Nanobody designs against a Bacteroidota arsenate reductase

The target was a glutaredoxin-coupled arsenate reductase from Bacteroidota. Its site combined a largely helical hydrophobic patch with neighbouring loops and acidic and amide side chains. Every statement here about structure or binding rests on computation, not experiment.

Target sequence: MIIYYNPRCSKCREAKELLEDNKCDFEIRDYLSIPPSKKEIKDLLDKLGVLAYDIIRKKESLFLEKYSDKKYTNTQWIKILSENPILMERPIVVDGEKAVVGRPPVLILDLLNRSKRKK

Starting nanobody: QVQLQESGGGLVQPGGSLRLSCAASGFTVSKYLMSWVRQAPGEGREWVSTITRRKGRTYYADSVEGRFTIARDNVKNTLYLLMDSLKSDDTAVYYCARHGDRGTHGGFGYWGQGTQVTVSS

Numbering runs sequentially along each chain, not by an antibody scheme. In the starting model, binder Leu33, Trp47, Thr50, Thr52, Tyr59, His99 and Phe108 covered the patch formed by target Leu18, Pro104, Val106, Leu107 and Leu109. Around it, binder CDR2 arginines hydrogen-bonded to target Asn22, Asp110 and Asn113. All replacements were made in the binder, each set on the working design, meaning the best so far.

1. Introducing Val29→Leu, Arg54→Ser and Gly107→Pro gave far looser predicted binding than the start. Binder Val29 had made no lasting contact, Arg54 had hydrogen-bonded to the backbone of target Asn113, and Gly107 had grazed target Leu107. Serine may have been too short for that bond, or proline may have distorted CDR3, but the variant could not be placed reliably.

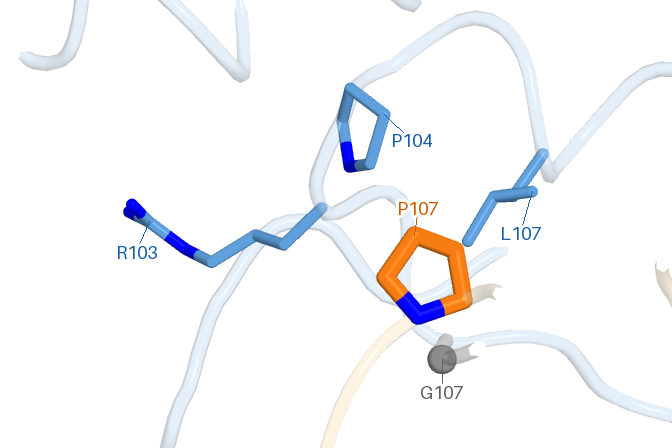
Gly107→Pro overlaid on the earlier pose near target Arg103, Pro104 and Leu107, with old side chains gray, new ones orange and target residues blue. These views use one predicted model apiece and draw its polar contacts as dashes; the description keeps to bonds found in a majority of the models.

2. Leu33→Asp with His99→Tyr seemed to diminish predicted affinity. In CDR1, binder Leu33 had rested on target Leu109, while His99 in CDR3 had met target Leu107 and Asp110. No dependable pose emerged. A carboxylate is costly to bury against leucine, which could explain the loss, although the larger tyrosine may have contributed.

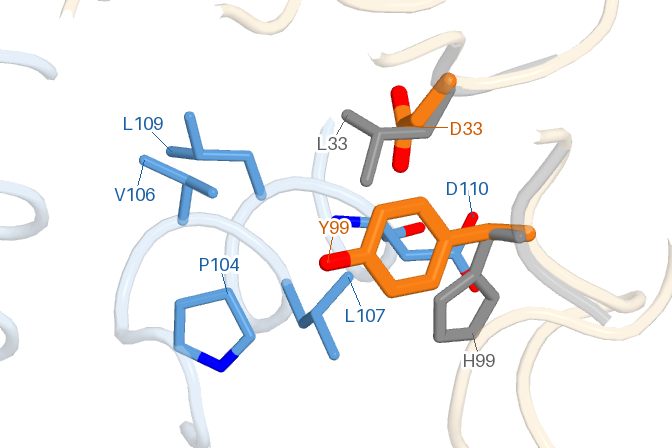
His99→Tyr and Leu33→Asp overlaid on the earlier pose near target Leu107, Leu109 and Asp110.

3. I'd call His99→Pro with Gly106→Pro a winner by a wide margin for predicted binding, and it became the working design. Binder Pro99 kept the contact with target Leu107 but not Asp110. Binder Pro106 lay against target Asp54 and Val101, where glycine had only brushed the surface. Binder Gly103 also gained a backbone-to-backbone hydrogen bond with target Gly49, while binder His105 left target Asp54. Proline restricts the backbone, so the pair may have favoured a better-fitting CDR3 shape.

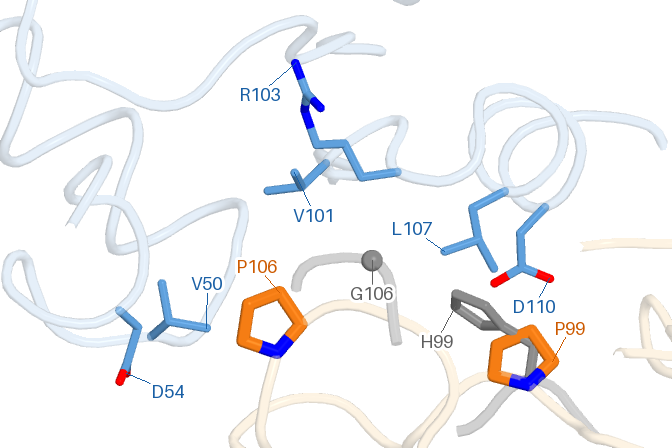
His99→Pro and Gly106→Pro with target Asp54, Val101, Leu107 and Asp110.

4. Relative to the working design, Arg53→Gly with Arg102→Glu was predicted to be detrimental to binding. Glycine gave up the salt bridge and backbone hydrogen bond to target Asp110. Binder Glu102 formed a salt bridge with target Lys98, replacing arginine's bond to the backbone of target Asp46. The pose shifted, and binder Thr52, Tyr59 and Pro99 lost their links to target Leu109, Asn22 and Leu107, respectively, though the tyrosine gained target Val106. The new charge pair apparently did not repay the losses.

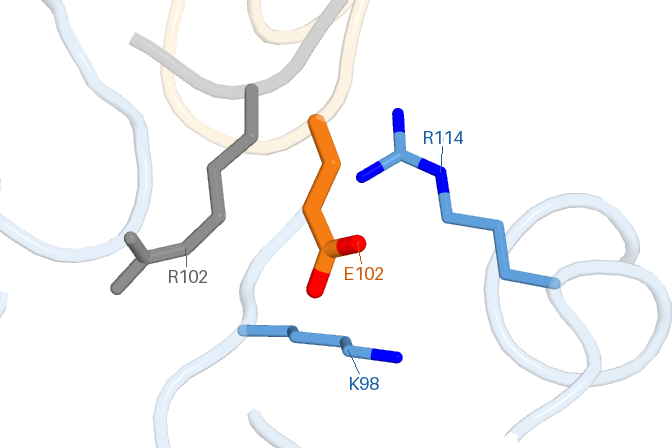
Arg102→Glu near target Lys98 and Arg114, with the old binder overlaid on the new pose.

5. The computed effect of Leu33→Ser, Pro106→Tyr and Gly107→Phe on binding was strongly detrimental. Binder Leu33 had touched target Leu107, Leu109 and Asp110, and binder Pro106 had met target Asp54 and Val101. Serine offered less hydrophobic surface, and adjacent aromatic rings may have crowded CDR3. With the pose unresolved, neither explanation could be checked.

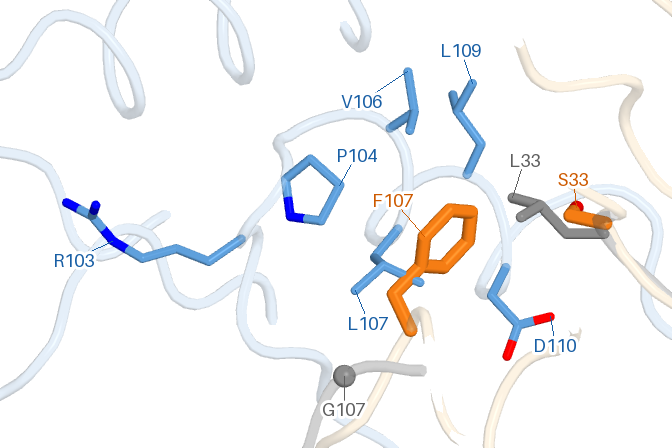
Gly107→Phe and Leu33→Ser overlaid on the earlier pose near target Arg103, Leu107 and Leu109.

6. With Arg102→Tyr and Phe108→Met on the binder, modelled affinity fell far below that of the working design. Binder Arg102 had bonded to the backbone of target Asp46, and Phe108 had covered target Pro104 and Leu107. Flexible methionine may have been a poor substitute for a flat ring there, but the placement was uncertain and tyrosine could equally have been responsible.

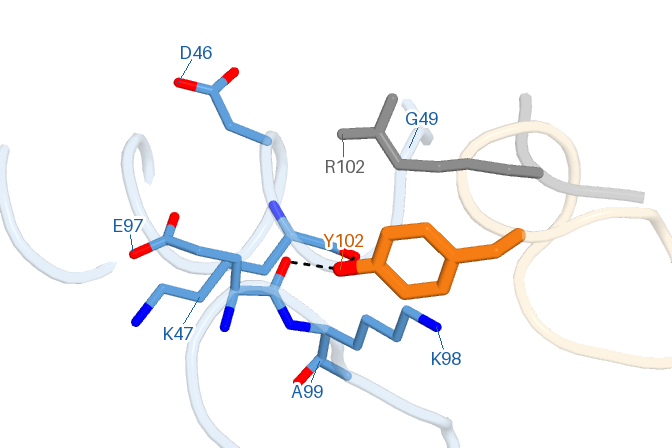
Arg102→Tyr with target Asp46, Lys47, Gly49 and Lys98.

7. Introducing Thr50→Val and Phe108→Tyr loosened predicted binding. Both kept their partners: binder Val50 met target Val106, and binder Tyr108 met target Pro104 and Leu107. Elsewhere, binder Thr52, Tyr59 and Pro99 came away from target Leu109, Leu18 and Leu107, respectively. Even these conservative changes, removing one hydroxyl and adding another, appeared to disturb the surrounding fit.

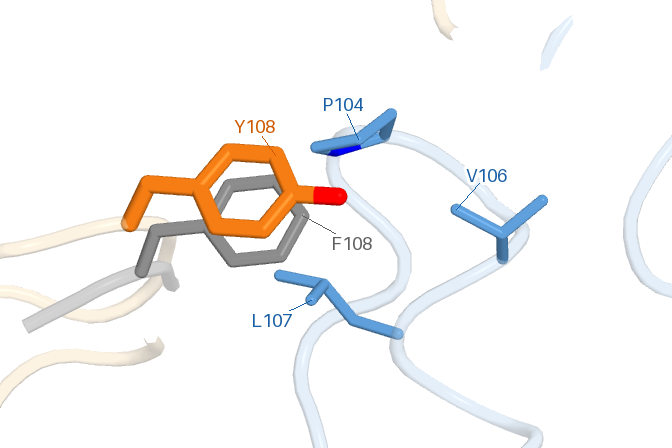
Phe108→Tyr with target Pro104, Val106 and Leu107.

8. Tyr59→Met with Gly107→Val seemed to diminish computed affinity greatly. Binder Tyr59 had lain against target Leu18 and Leu109 while hydrogen-bonding to target Asn22. The nanobody now sat differently, with methionine against target Glu14 and Leu18 and valine against target Val106. Losing tyrosine's ring and hydroxyl, adding a branched side chain at a close approach, or both could have displaced it.

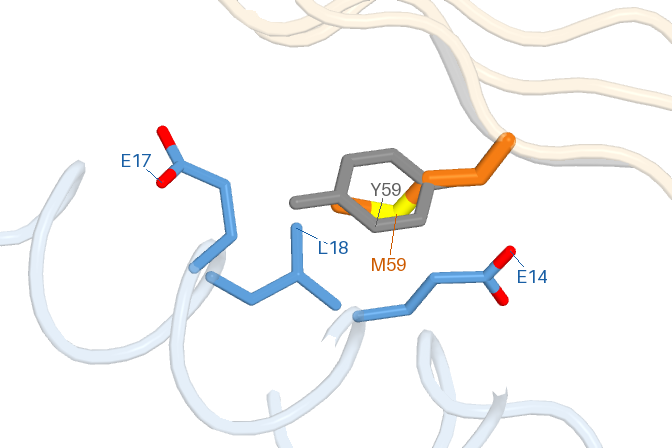
Tyr59→Met near target Glu14, Glu17 and Leu18, with the old binder overlaid on the new pose.

9. I'd call Thr50→Tyr, Arg53→Asp and Gly107→Leu a heavy loss for predicted binding. The model found no convincing placement. In the earlier pose, binder Asp53 would have faced target Asp110, turning a salt bridge into likely repulsion. The other replacements added bulk where small binder residues had approached target Val106 and Leu107.

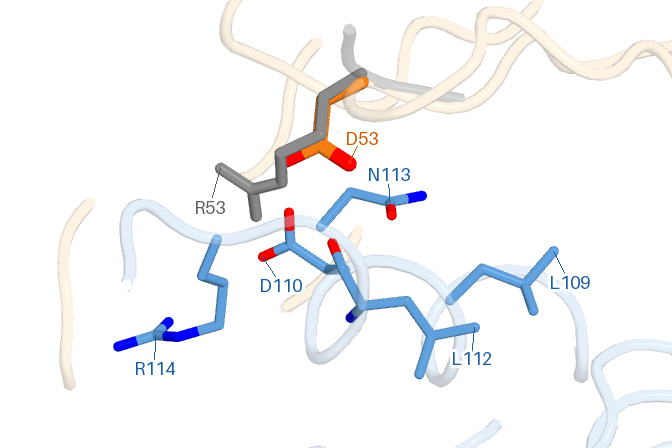
Arg53→Asp overlaid on the earlier pose near target Asp110, Asn113 and Arg114.

10. Thr50→Ile with Pro106→Trp was expected to bind far less well than the working design. Binder Thr50 had sat against target Val106, and binder Pro106 against target Asp54 and Val101. Both replacements enlarged side chains that were already in contact, so crowding was plausible, although the new pose was too uncertain to show it.

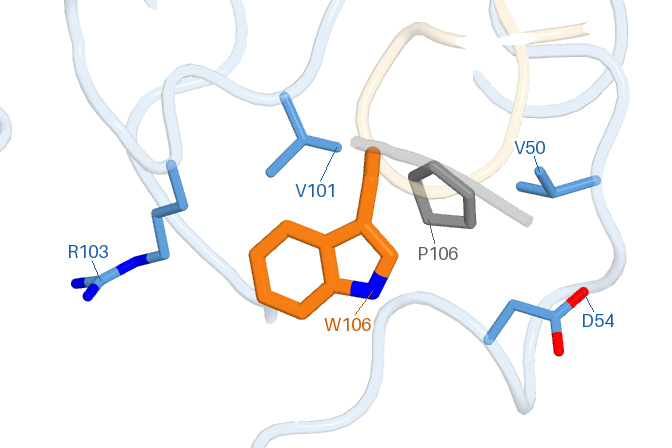
Pro106→Trp with target Val50, Asp54, Val101 and Arg103.

11. The modelled effect of Tyr59→Trp and Gly103→Arg on binding was severely unfavourable. Tryptophan lacked tyrosine's hydroxyl, a natural partner for target Asn22. Arginine allows fewer backbone shapes than glycine and may have disrupted the bond to target Gly49. No trustworthy complex was available to test either idea.

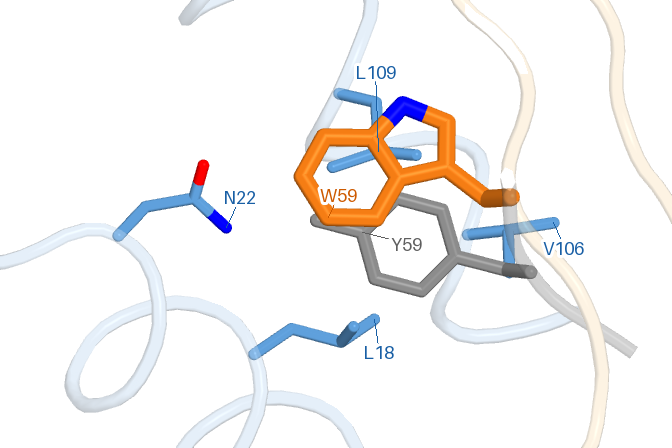
Tyr59→Trp with target Leu18, Asn22, Val106 and Leu109.

12. With Leu33→Tyr and Thr104→His on the binder, predicted affinity dropped sharply from the working design. Binder Leu33 had fitted against target Leu107, Leu109 and Asp110, whereas Thr104 had only skimmed target Gly49 and Val50. Either new ring might have been too large for its place, but the variant's contacts could not be established.

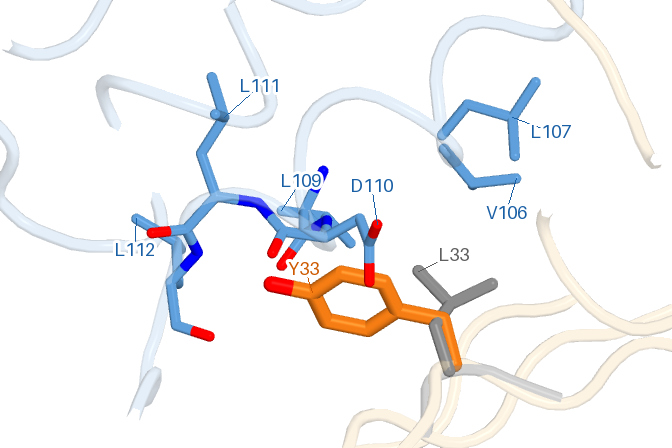
Leu33→Tyr overlaid on the earlier pose near target Leu107, Leu109 and Asp110.

13. Introducing Arg54→Ile, Pro99→Ile and Pro106→Gly gave looser modelled binding. Binder Ile54 touched target Asn113 without arginine's hydrogen bond, and Ile99 met target Leu107 and Asp110. CDR3 returned to its starting pattern: binder Gly106 made only glancing contact, His105 regained target Asp54, and Gly103 lost its bond to target Gly49. This supported the idea that one or both prolines had helped shape the loop.

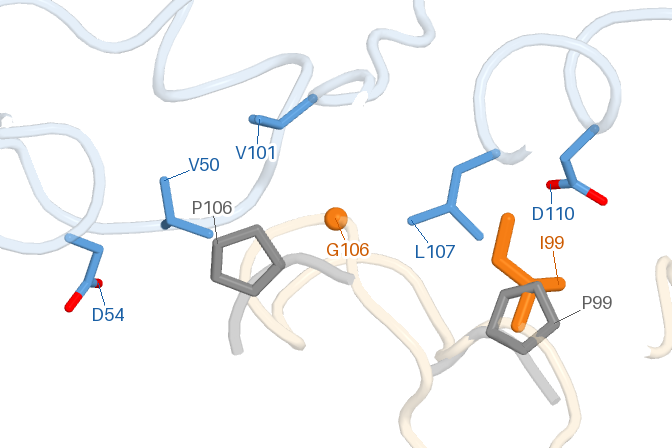
Pro99→Ile and Pro106→Gly with target Asp54, Val101, Leu107 and Asp110.

14. Arg54→Lys with Pro99→Tyr seemed to cut predicted affinity steeply. Binder Tyr99 reached target Val100 and Asp110 as well as Leu107. However, binder Lys54 bonded to target Ser115 instead of the Asn113 backbone, and binder Arg53 lost its hydrogen bond to the backbone of target Asp110. Broader contact in CDR3 apparently could not offset the altered CDR2 bonds.

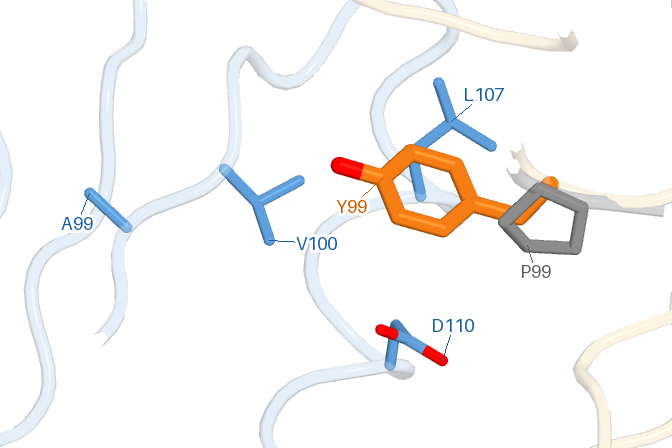
Pro99→Tyr with target Ala99, Val100, Leu107 and Asp110.

15. I'd call Lys31→Asp, His105→Lys and Pro106→Asn a winner for predicted binding, and all three passed into the working design. Binder His105 had lacked a stable partner, whereas Lys105 lay against target Asp54 and formed a salt bridge with it. Binder Asn106 exchanged proline's contacts with target Asp54 and Val101 for a hydrogen bond to that aspartate's backbone. Engaging both its charge and its main chain was the likeliest source of the gain. Binder position 31 made no persistent contact before or after, though its charge reversal was never tested alone.

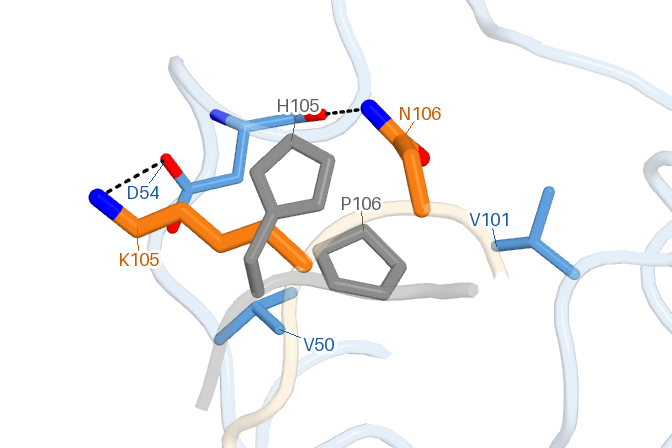
Pro106→Asn and His105→Lys with target Val50, Asp54 and Val101.

16. Relative to the new working design, Arg54→Tyr with Tyr59→Ala was predicted to be highly detrimental to binding. Alanine was presumably too short to span target Leu18 and Leu109, and its side chain could not hydrogen-bond to target Asn22. The arginine that had bonded to target Asn113 was also gone. The variant's orientation remained unsettled.

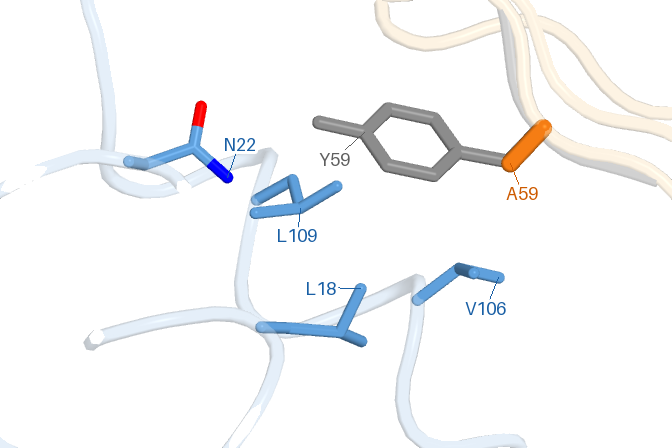
Tyr59→Ala overlaid on the earlier pose near target Leu18, Asn22 and Leu109.

17. The effect of Leu33→Glu, Arg54→Thr and Lys55→Gly on computed binding was very damaging. No reliable pose was obtained, but glutamate would have brought negative charge beside target Leu109 and Asp110, suiting neither. Shortening binder Arg54 and Lys55 probably also removed their hydrogen bond and side-chain contact, respectively, with target Asn113.

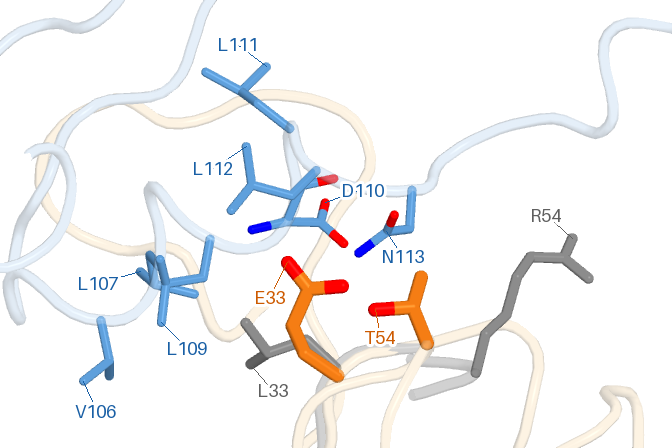
Leu33→Glu and Arg54→Thr overlaid on the earlier pose near target Leu109, Asp110 and Asn113.

18. With Gly103→Ile and Asn106→Lys on the binder, expected affinity decreased greatly relative to the working design. Binder Ile103 met target Lys98 and Asp110 instead of bonding to Gly49, and binder Lys106 found no regular partner. Binder Lys105 also lost its salt bridge to target Asp54, and Pro99 left target Leu107, suggesting that much of CDR3 had rearranged.

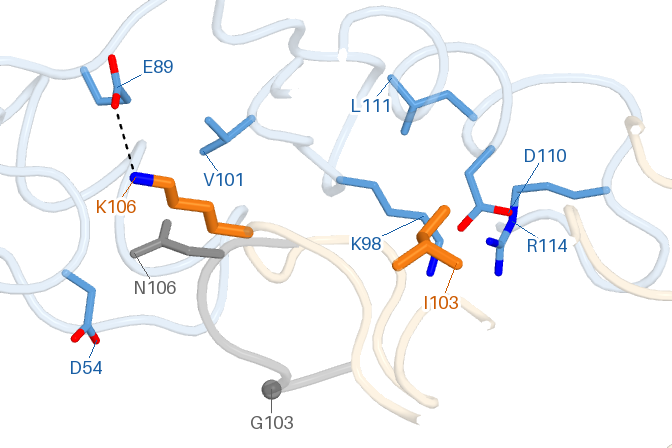
Gly103→Ile and Asn106→Lys near target Asp54, Lys98 and Asp110, with the old binder overlaid on the new pose.

Design 15 was the best overall, differing from the start by Lys31→Asp, His99→Pro, His105→Lys and Gly106→Asn. Its predicted binding was far better than the start's, and its interface was modelled with moderate confidence.

Final sequence: QVQLQESGGGLVQPGGSLRLSCAASGFTVSDYLMSWVRQAPGEGREWVSTITRRKGRTYYADSVEGRFTIARDNVKNTLYLLMDSLKSDDTAVYYCARPGDRGTKNGFGYWGQGTQVTVSS

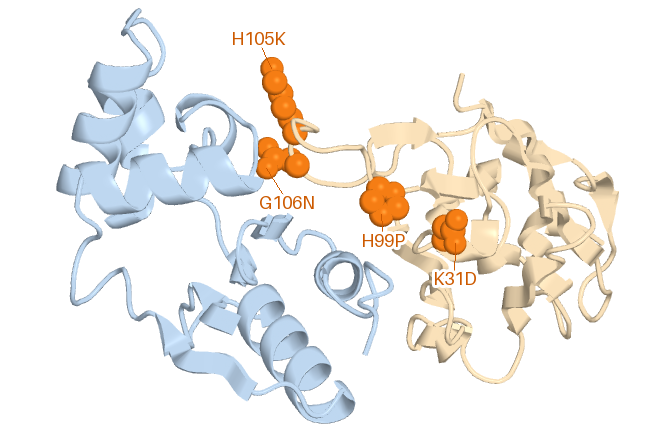
The final complex, with the target pale blue, the binder pale orange and side chains that differ from the start as orange spheres.

The predictions favoured a close, uncharged cover for the target's hydrophobic patch: binder Leu33 and Thr52 on target Leu109, binder Trp47 and Thr50 on target Val106, and binder Pro99 and Phe108 on target Leu107. At the edge, binder Tyr59 supplied both a ring for target Leu18 and Leu109 and a hydrogen bond to target Asn22.

Around that patch, they favoured long, basic or hydrogen-bonding side chains: binder Arg53 for target Asp110, binder Arg54 for the backbone of target Asn113, and binder Lys105, helped by the shorter Asn106, for target Asp54. Glycine was preferred at binder position 103, which bonded to target Gly49, and at binder position 107.

Designs fared worse in the predictions when they put acidic residues at binder positions 33 or 53, placed large rings at 33, 50, 99 or 106, or replaced Arg54, Tyr59 or Phe108. Because replacements always came in groups, these preferences remained inferences about each position.